Review of a minibinder for a Bacillaceae prenyltransferase/squalene oxidase repeat protein

The target was a prenyltransferase/squalene oxidase repeat-containing protein from Bacillaceae. Its site combined aromatic and aliphatic side chains with polar and charged loops, and the binder was a helical protein of 69 residues.

Target sequence: MKRLDEQSFRKAKEYLFIHGRRLEQALFNYHFENGSEDDVLDALREFQNEDGGFGNRIEPDFQLDQSSPMATTLAFQIFKELNLSSDHPMVRDGMTYLLKTYHSEKGRWHALPPEVNNVPHAPWWHYDNEKERVMVEASWGNPNAEISGYLLRYKELVPEEVATNLKGRCLAHFKALDTLDMHETFCFLRLAGELSQIERDPIIEKVKEHIPELVNLKREQWANYGMQPVQLVKGVQSPFYEMMKESVEENLDYVIEKQHSDGSWHPNWEWGQYENDWPESKELWKGILTYEKLKLLKSHGRLETQTVKSQ

Starting binder: MSKMLERMVDLVKEYAKENGLSISELIEALKNAEEAKEIVKAVSDESDLLMMYIYKGWKDIIKVLEEEE

Backbone model:
């Protein structure tokens, strides 16, 4: 059982504060130092547009300044992490954007606008003009299930009919799935956090049943793209932890081993297009992943503490 | 190797066989952005989900093919 030693932790912190975005720096300070919630929100505001939605490359795999429902979900993940109320102006503005961009006749959001094709982007974010969607939208639950969770969380801001209809659709859709897609599953797990136990339990049980095919459970698979145990199991309180404990613990050792000499963690994917623009997005991902790996290791008690301790 | 990666590698190798490409030619085609898009579309058989996984596993697919060469 490996722990990230003090020197390696300092290298990761130094990497973040030299190369990382202000947002990940503020998040690091919030979780690891005495940084304020307000500093996180000030940094996050840089990504919020006048329409209340989020864009401005908050998601590095598309370099779109224009707001999108997909990019806006990233901000809402932070709002939830900070436990912001529906009274907060940024939450209210973001919810206004989501309600305005909801397509009531189709019962969904479109993840990205067609203008994504005019900026550098990963191929899986390319807008297909004939299908009028990006590839991710073929899995209806991504991002619709996650956004439905935010509508439930902030239901004071939402017409009751909209929230109720979307919840019902989410539950029926997930129940009907024969196989589980990694990204859609993350969206349903985010929704599950906003559901009652009775509604949540079937989602959790179905994910458990699909773990052998959904998750790369063995070390030799973790260099490849796909769901790793620590992406499903965020800590010992996870409903998946006990059944995956050995794989999770080995995966945490692997995460520590994969830290680069400059202290960073790198994406295990790349675009294969926009060769002159991908390096900028890769650098953004390095900062994001470095912050996320430190947070992950902290949540599992895998950071080495100061040895000169009063206890 | 993951089951999904094995499936994706098998799909592109089947494409190469059907189109008379050597593994070396397949690797070169996959490294060319425009040729790669044609291959992805062909092997995904209109499945957006398969296309997404192929694109996200792209680097891994090429690496597997190079190790077999």
């Amino acid at each position: 059982m490996k722990r990230l030693d003090e020197q390696s932790f300092r290298k990761a912190k130094e990497y973040l504060f030299i190369h990382g975005r202000r947002l990940e720096q503020a998040l690091f300070n919030y979780h690891f130092e005495n940084g304020s919630e307000d500093d996180v929100l000030d940094a996050l505001r840089e990504f919020q547009n006048e329409d209340g939605g989020f864009g401005n490359r908050i998601e590095p795999d598309f370099q779109l300044d224009q707001s999108s429902p997909m990019a806006t979900t990233l901000a809402f993940q932070i709002f939830k992490e900070l436990n912001l109320s529906s009274d907060h102006p940024m939450v209210r503005d973001g919810m206004t954007y989501l309600l305005k961009t909801y397509h009531s006749e189709k019962g969904r959001w479109h993840a990205l606008p067609p203008e994504v094709n005019n900026v550098p982007h990963a191929p899986w974010w390319h807008y297909d003009n004939e299908k009028e969607r990006v590839m991710v939208e073929a899995s209806w639950g991504n991002p619709n299930a996650e956004i439905s969770g935010y509508l439930l969380r902030y239901k004071e801001l939402v017409p009751e009919e909209v929230a109720t209809n979307l919840k019902g659709r989410c539950l029926a859709h997930f129940k009907a799935l024969d196989t589980l897609d990694m990204h859609e599953t993350f969206c349903f797990l985010r929704l599950a956090g906003e559901l009652s136990q009775i509604e949540r339990d079937p989602i959790i049980e179905k994910v458990k049943e699909h773990i052998p095919e959904l998750v790369n459970l063995k070390r030799e698979q973790w260099a490849n793209y796909g769901m790793q145990p620590v992406q499903l199991v965020k800590g010992v309180q996870s409903p998946f932890y006990e059944m995956m404990k050995e794989s999770v613990e080995e995966n945490l050792d692997y995460v520590i081993e994969k830290q680069h000499s400059d202290g960073s963690w790198h994406p295990n994917w790349e675009w294969g297009q926009y060769e002159n623009d991908w390096p900028e997005s890769k650098e953004l991902w390095k900062g994001i992943l470095t912050y996320e790996k430190l947070k992950l290791l902290k949540s599992h008690g895998r950071l080495e503490t100061q040895t000169v301790k009063s206890q | 190797m993951s089951k999904m990666l094995e499936r994706m590698v098998d799909l592109v190798k089947e494409y190469a066989k059907e189109n008379g490409l050597s593994i070396s030619e397949l690797i070169e085609a996959l490294k060319n952005a425009e040729e790669a898009k044609e291959i992805v579309k062909a092997v995904s058989d209109e499945s957006d989900l398969l296309m997404m996984y192929i694109y996200k596993g792209w680097k891994d697919i090429i690496k597997v093919l190079e190790e077999e060469e």

The binder's fourth helix initially lay across target Trp124, Met135, His183 and Tyr225, with target Lys131 and Arg133 at one end and Asn224 and Glu270 at the other. All structures and binding effects here were model predictions, and experiments might show otherwise.

With M52A and G57N included, both in helix 4, the binder was predicted to outbind the starting design. Ala52 kept target Met135 but gave up methionine's contacts with Trp124, Val136 and His183, while Asn57 only grazed target Asn224 and Tyr225. Binder Asp60 gained a hydrogen bond to Asn224, but the contacts did not clearly explain the improvement. The pair became the current lead.

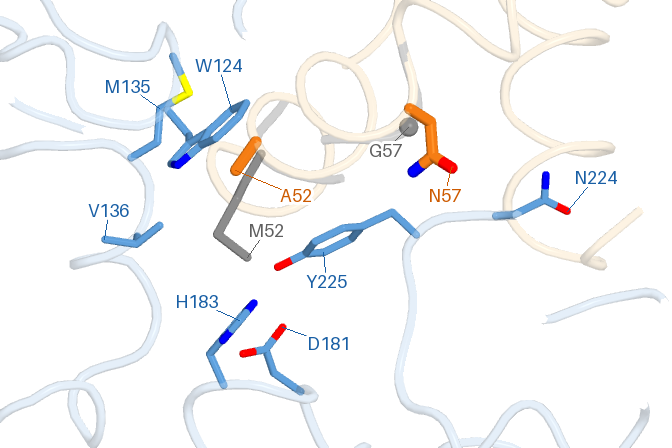
M52A and G57N near target Trp124, Met135, Asn224 and Tyr225, with old side chains gray, new ones orange and target residues blue. Throughout, dashed lines are the polar contacts of just the one model drawn; the text follows the consensus of the predictions, so the two can differ.

Once Y53L and K59R were introduced in helix 4, predicted binding became far weaker, and the binder could not be placed reliably. Tyr53 had hydrogen-bonded to target Asp181 and rested against Tyr225, while Lys59 had touched target Glu270. Leucine lacks both hydroxyl and ring whereas arginine keeps the charge, so Y53L seemed the likelier cause, though it was not isolated.

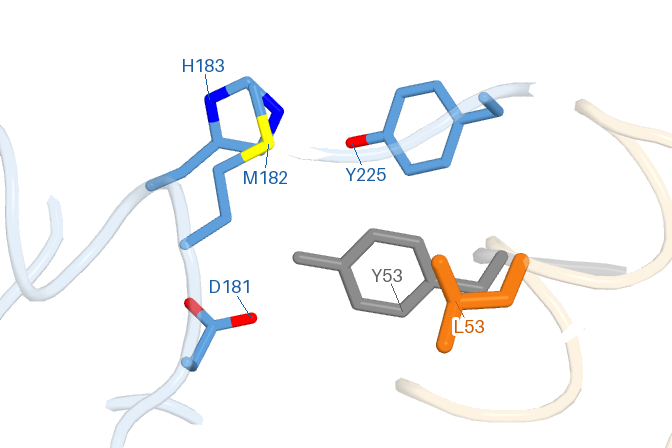
Y53L beside target Asp181, Met182, His183 and Tyr225.

When S2V in helix 1 and D48M in helix 4 were introduced, the computed verdict was severe impairment. Val2 lost serine's contact with target Asn224, and the salt bridges from Asp48 to target Lys131 and Arg133 disappeared. The binder settled differently, with Met48 against target Trp124, His183 and Tyr225, suggesting that the lost polar contacts had helped orient it.

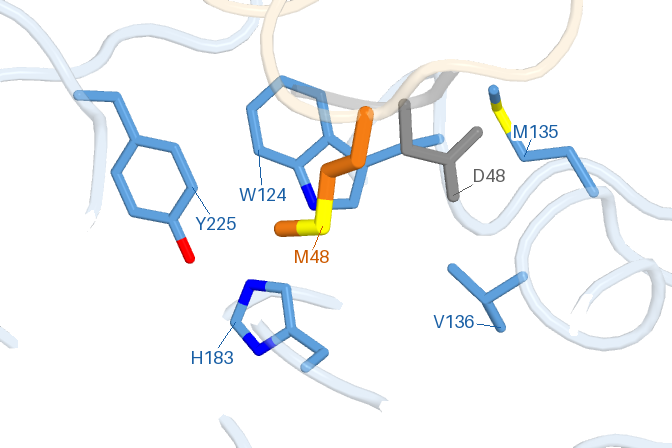
D48M near target Trp124, His183 and Tyr225, with the old binder laid onto the new pose.

With D60S included in helix 4, the variant was expected to underperform the current lead. Serine kept aspartate's hydrogen bond to target Asn224, so the local contact did not explain the decline. Elsewhere, binder Ser2 lost its backbone hydrogen bond to Asn224, while binder Asn57 gained a bond to the target backbone at Tyr225.

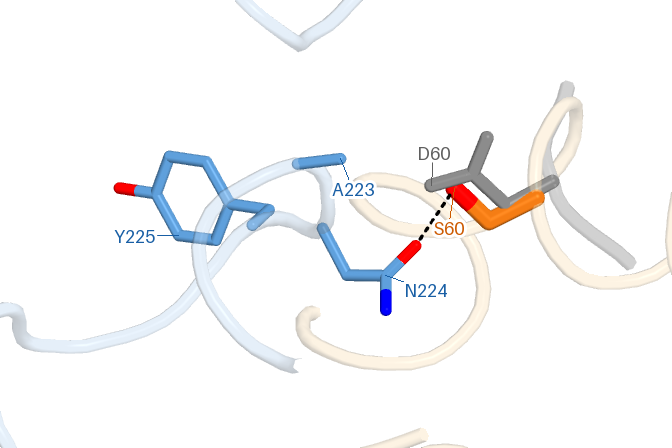
D60S beside target Ala223, Asn224 and Tyr225.

Once A52Y and Y55T were made in helix 4, the design became a much weaker predicted binder, with no dependable bound arrangement. Ala52 had touched target Met135, and Tyr55 had covered target Pro123, Trp124 and Met135. A rigid ring may have crowded position 52, threonine may have left the hydrophobic patch uncovered, or both.

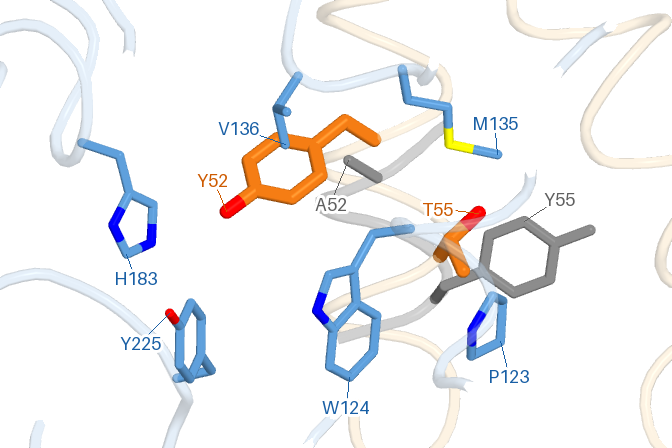
A52Y and Y55T near target Pro123, Trp124, Met135 and Val136.

When L5F was introduced in helix 1, the modelled result was impaired binding. Phenylalanine lay against target Asn224, which leucine had only brushed. As with D60S, binder Ser2 lost its backbone hydrogen bond to Asn224, a loss that may have outweighed the added packing.

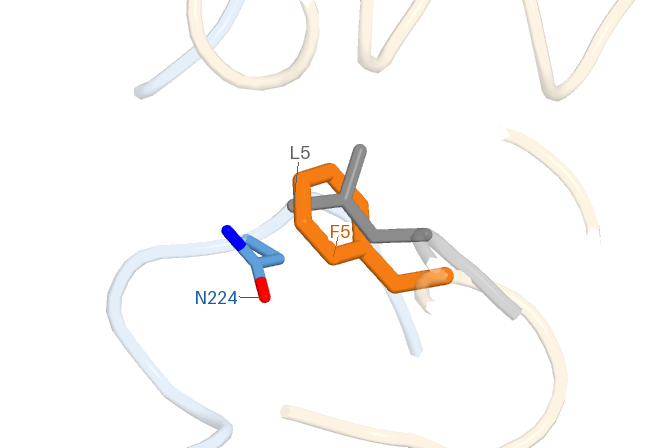
L5F beside target Asn224.

Carrying L49M in helix 4, the binder was predicted to fall far short of the current lead. Leu49 had sat against target Ala138, and the variant yielded no trustworthy complex. Since both side chains are hydrophobic, this spot probably depended on leucine's shorter, branched shape.

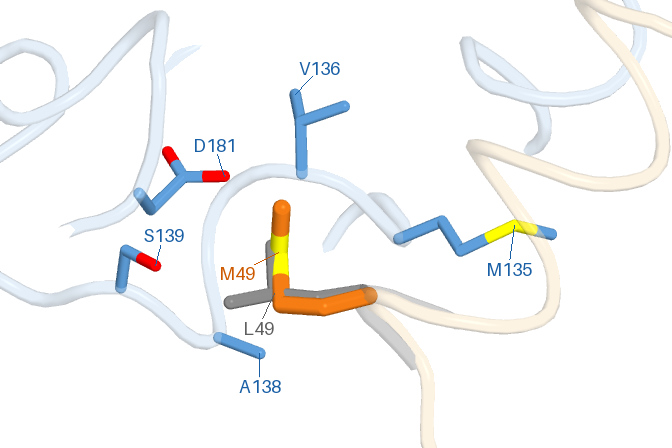
L49M near target Val136, Ala138, Ser139 and Asp181.

Once K56L was introduced in helix 4, the design became a tighter binder in the model. Lys56 had lain against target Trp124 and Tyr225 and hydrogen-bonded to His183 and Tyr225. Leucine gave up those bonds, kept the packing and added target Trp269. These aromatic surroundings plausibly preferred a nonpolar side chain to a charge that is costly to bury. K56L joined the current lead.

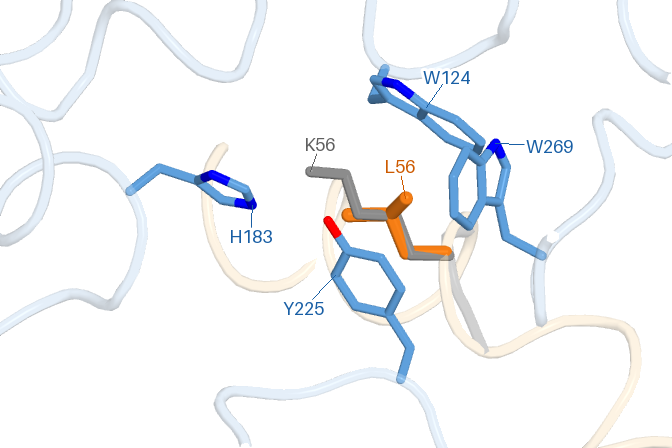
K56L among target Trp124, His183, Tyr225 and Trp269.

When L49N, A52Y and Y53S were combined in helix 4, the predicted verdict was a large loss of binding, and no reliable placement emerged. Leu49 had contacted target Val136 and Ala138, Ala52 target Met135, and Tyr53 target Asp181, His183 and Tyr225. Small polar residues probably stripped away packing while Tyr52 added bulk, but their effects could not be separated.

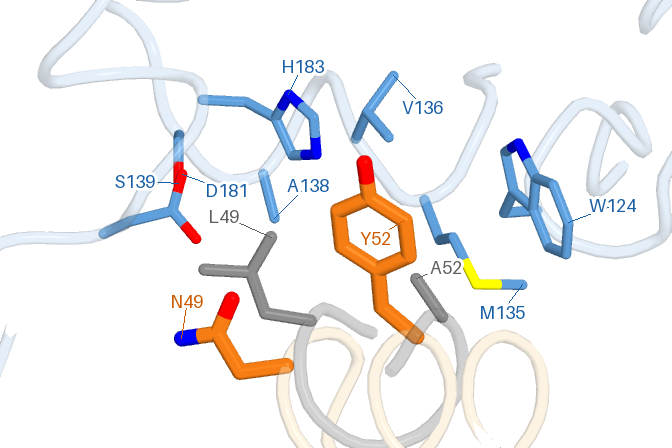
A52Y and L49N near target Trp124, Met135, Val136 and Ala138.

With L5F, A52M and D60S included, the variant was predicted to outbind the current lead. The restored Met52 reached beyond target Met135 to Trp124 and Val136, while Phe5 and Ser60 maintained their predecessors' contacts with target Asn224. Binder Lys37 also gained a hydrogen bond to target Gln273. L5F and D60S had each hurt alone, which made fuller packing at 52 an attractive explanation, but A52M was not isolated and the background now held Leu56. All three mutations were carried forward.

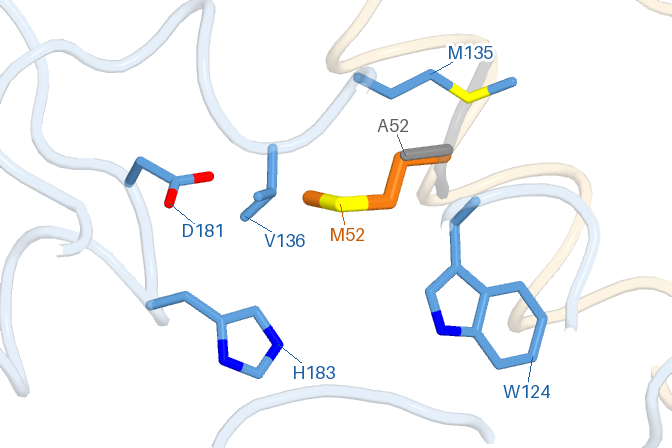
A52M beside target Trp124, Met135 and Val136.

Once L56F was introduced, modelled binding became weaker. Phenylalanine kept target Trp124 and Tyr225 but exchanged Trp269 for His183, and binder Met52 lost its contact with Trp124. The larger ring apparently fitted less well and disturbed its neighbours.

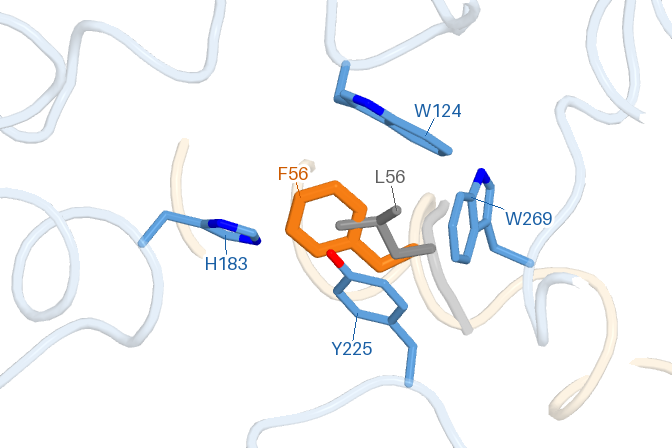
L56F among target Trp124, His183, Tyr225 and Trp269.

When M51K was introduced in helix 4, the computed verdict was essentially no change. Lysine preserved methionine's contact with target Met135, presumably through its aliphatic stem, but brought a positive charge near target Lys131. The current lead kept Met51.

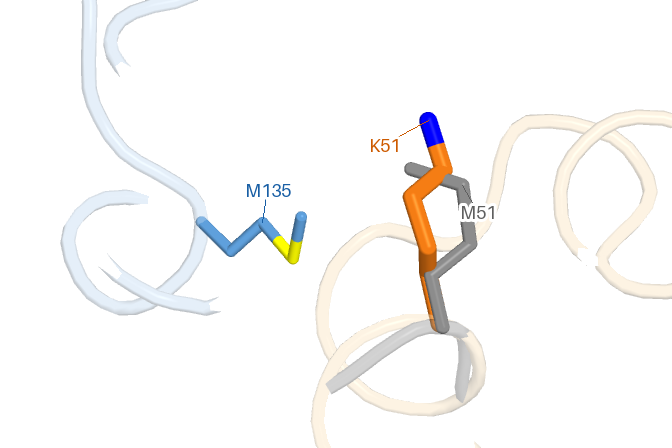
M51K beside target Met135.

With D48Y, L49V and K59R included, the binder was expected to underperform the current lead by a wide margin, and its position on the target became uncertain. Asp48 had formed salt bridges with target Lys131 and Arg133, Leu49 had touched target Ala138, and Lys59 had paired with target Glu270. Losing the acid or shortening residue 49 would fit the earlier results, although K59R could not be cleared.

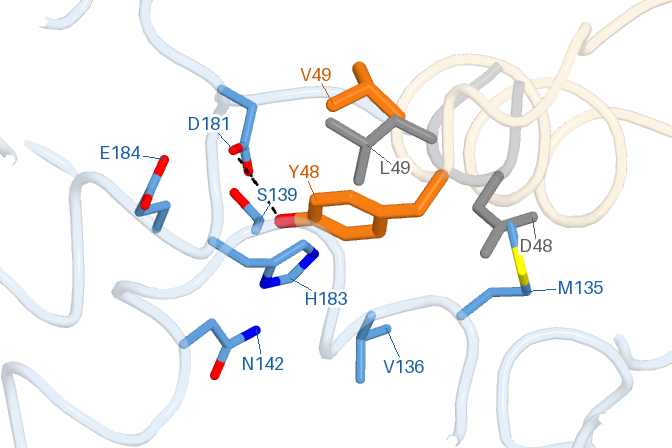
D48Y and L49V near target Met135, Val136, Ser139 and Asp181.

Once A36L was introduced in helix 3, the design became a tighter predicted binder. Neither alanine nor leucine made lasting contact with the target. Binder Trp58 gained a hydrogen bond to the backbone of target Glu270, while binder Lys37 lost its bond to target Gln273. The benefit was probably indirect, perhaps through packing within the binder, and the mutation was kept.

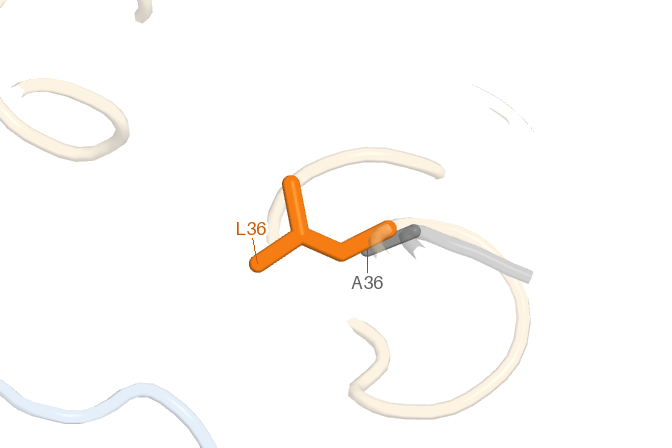
A36L, with no target residue close enough to be drawn.

That variant was the best overall. It differed from the start by L5F, A36L, K56L, G57N and D60S, had a confidently modelled interface and was predicted to bind far better than the starting design.

Final binder: MSKMFERMVDLVKEYAKENGLSISELIEALKNAEELKEIVKAVSDESDLLMMYIYLNWKSIIKVLEEEE

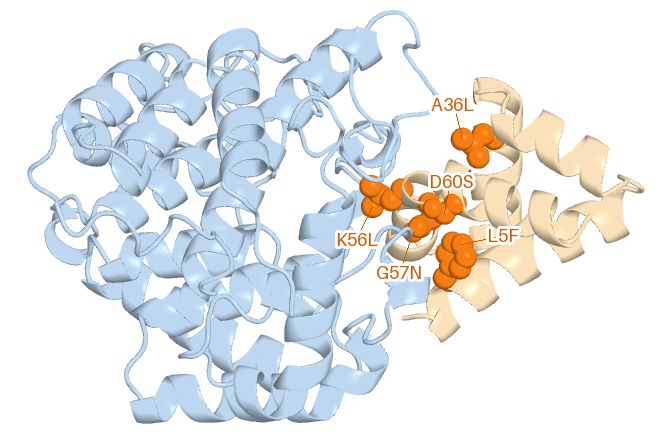
The whole final complex, with the target pale blue, the binder pale orange and side chains that differ from the start as orange spheres.

The predictions favored an interface carried by binder helix 4, with a closely fitted hydrophobic middle. That meant leucine at 49 against target Ala138, methionine at 52 across target Trp124, Met135 and Val136, and leucine at 56 among target Trp124, Tyr225 and Trp269. Every lead also kept Tyr53 bonded to target Asp181 and retained Tyr55, which covered target Pro123 and Trp124, though neither was mutated alone. Polar residues held the ends: Asp48 paired with target Lys131 and Arg133, Lys59 with target Glu270, and Asn57 and Ser60 hydrogen-bonded to target Tyr225 and Asn224, respectively. Position 51 tolerated lysine, leucine helped at 36 away from the interface, and Phe5 and Ser60 were favored only in combination with Met52 and Leu56. The predictions argued against methionine at 49 and lysine or phenylalanine at 56 and, less certainly because the mutations came in groups, against tyrosine at 52, removing the acid at 48 or shrinking Tyr53 or Tyr55.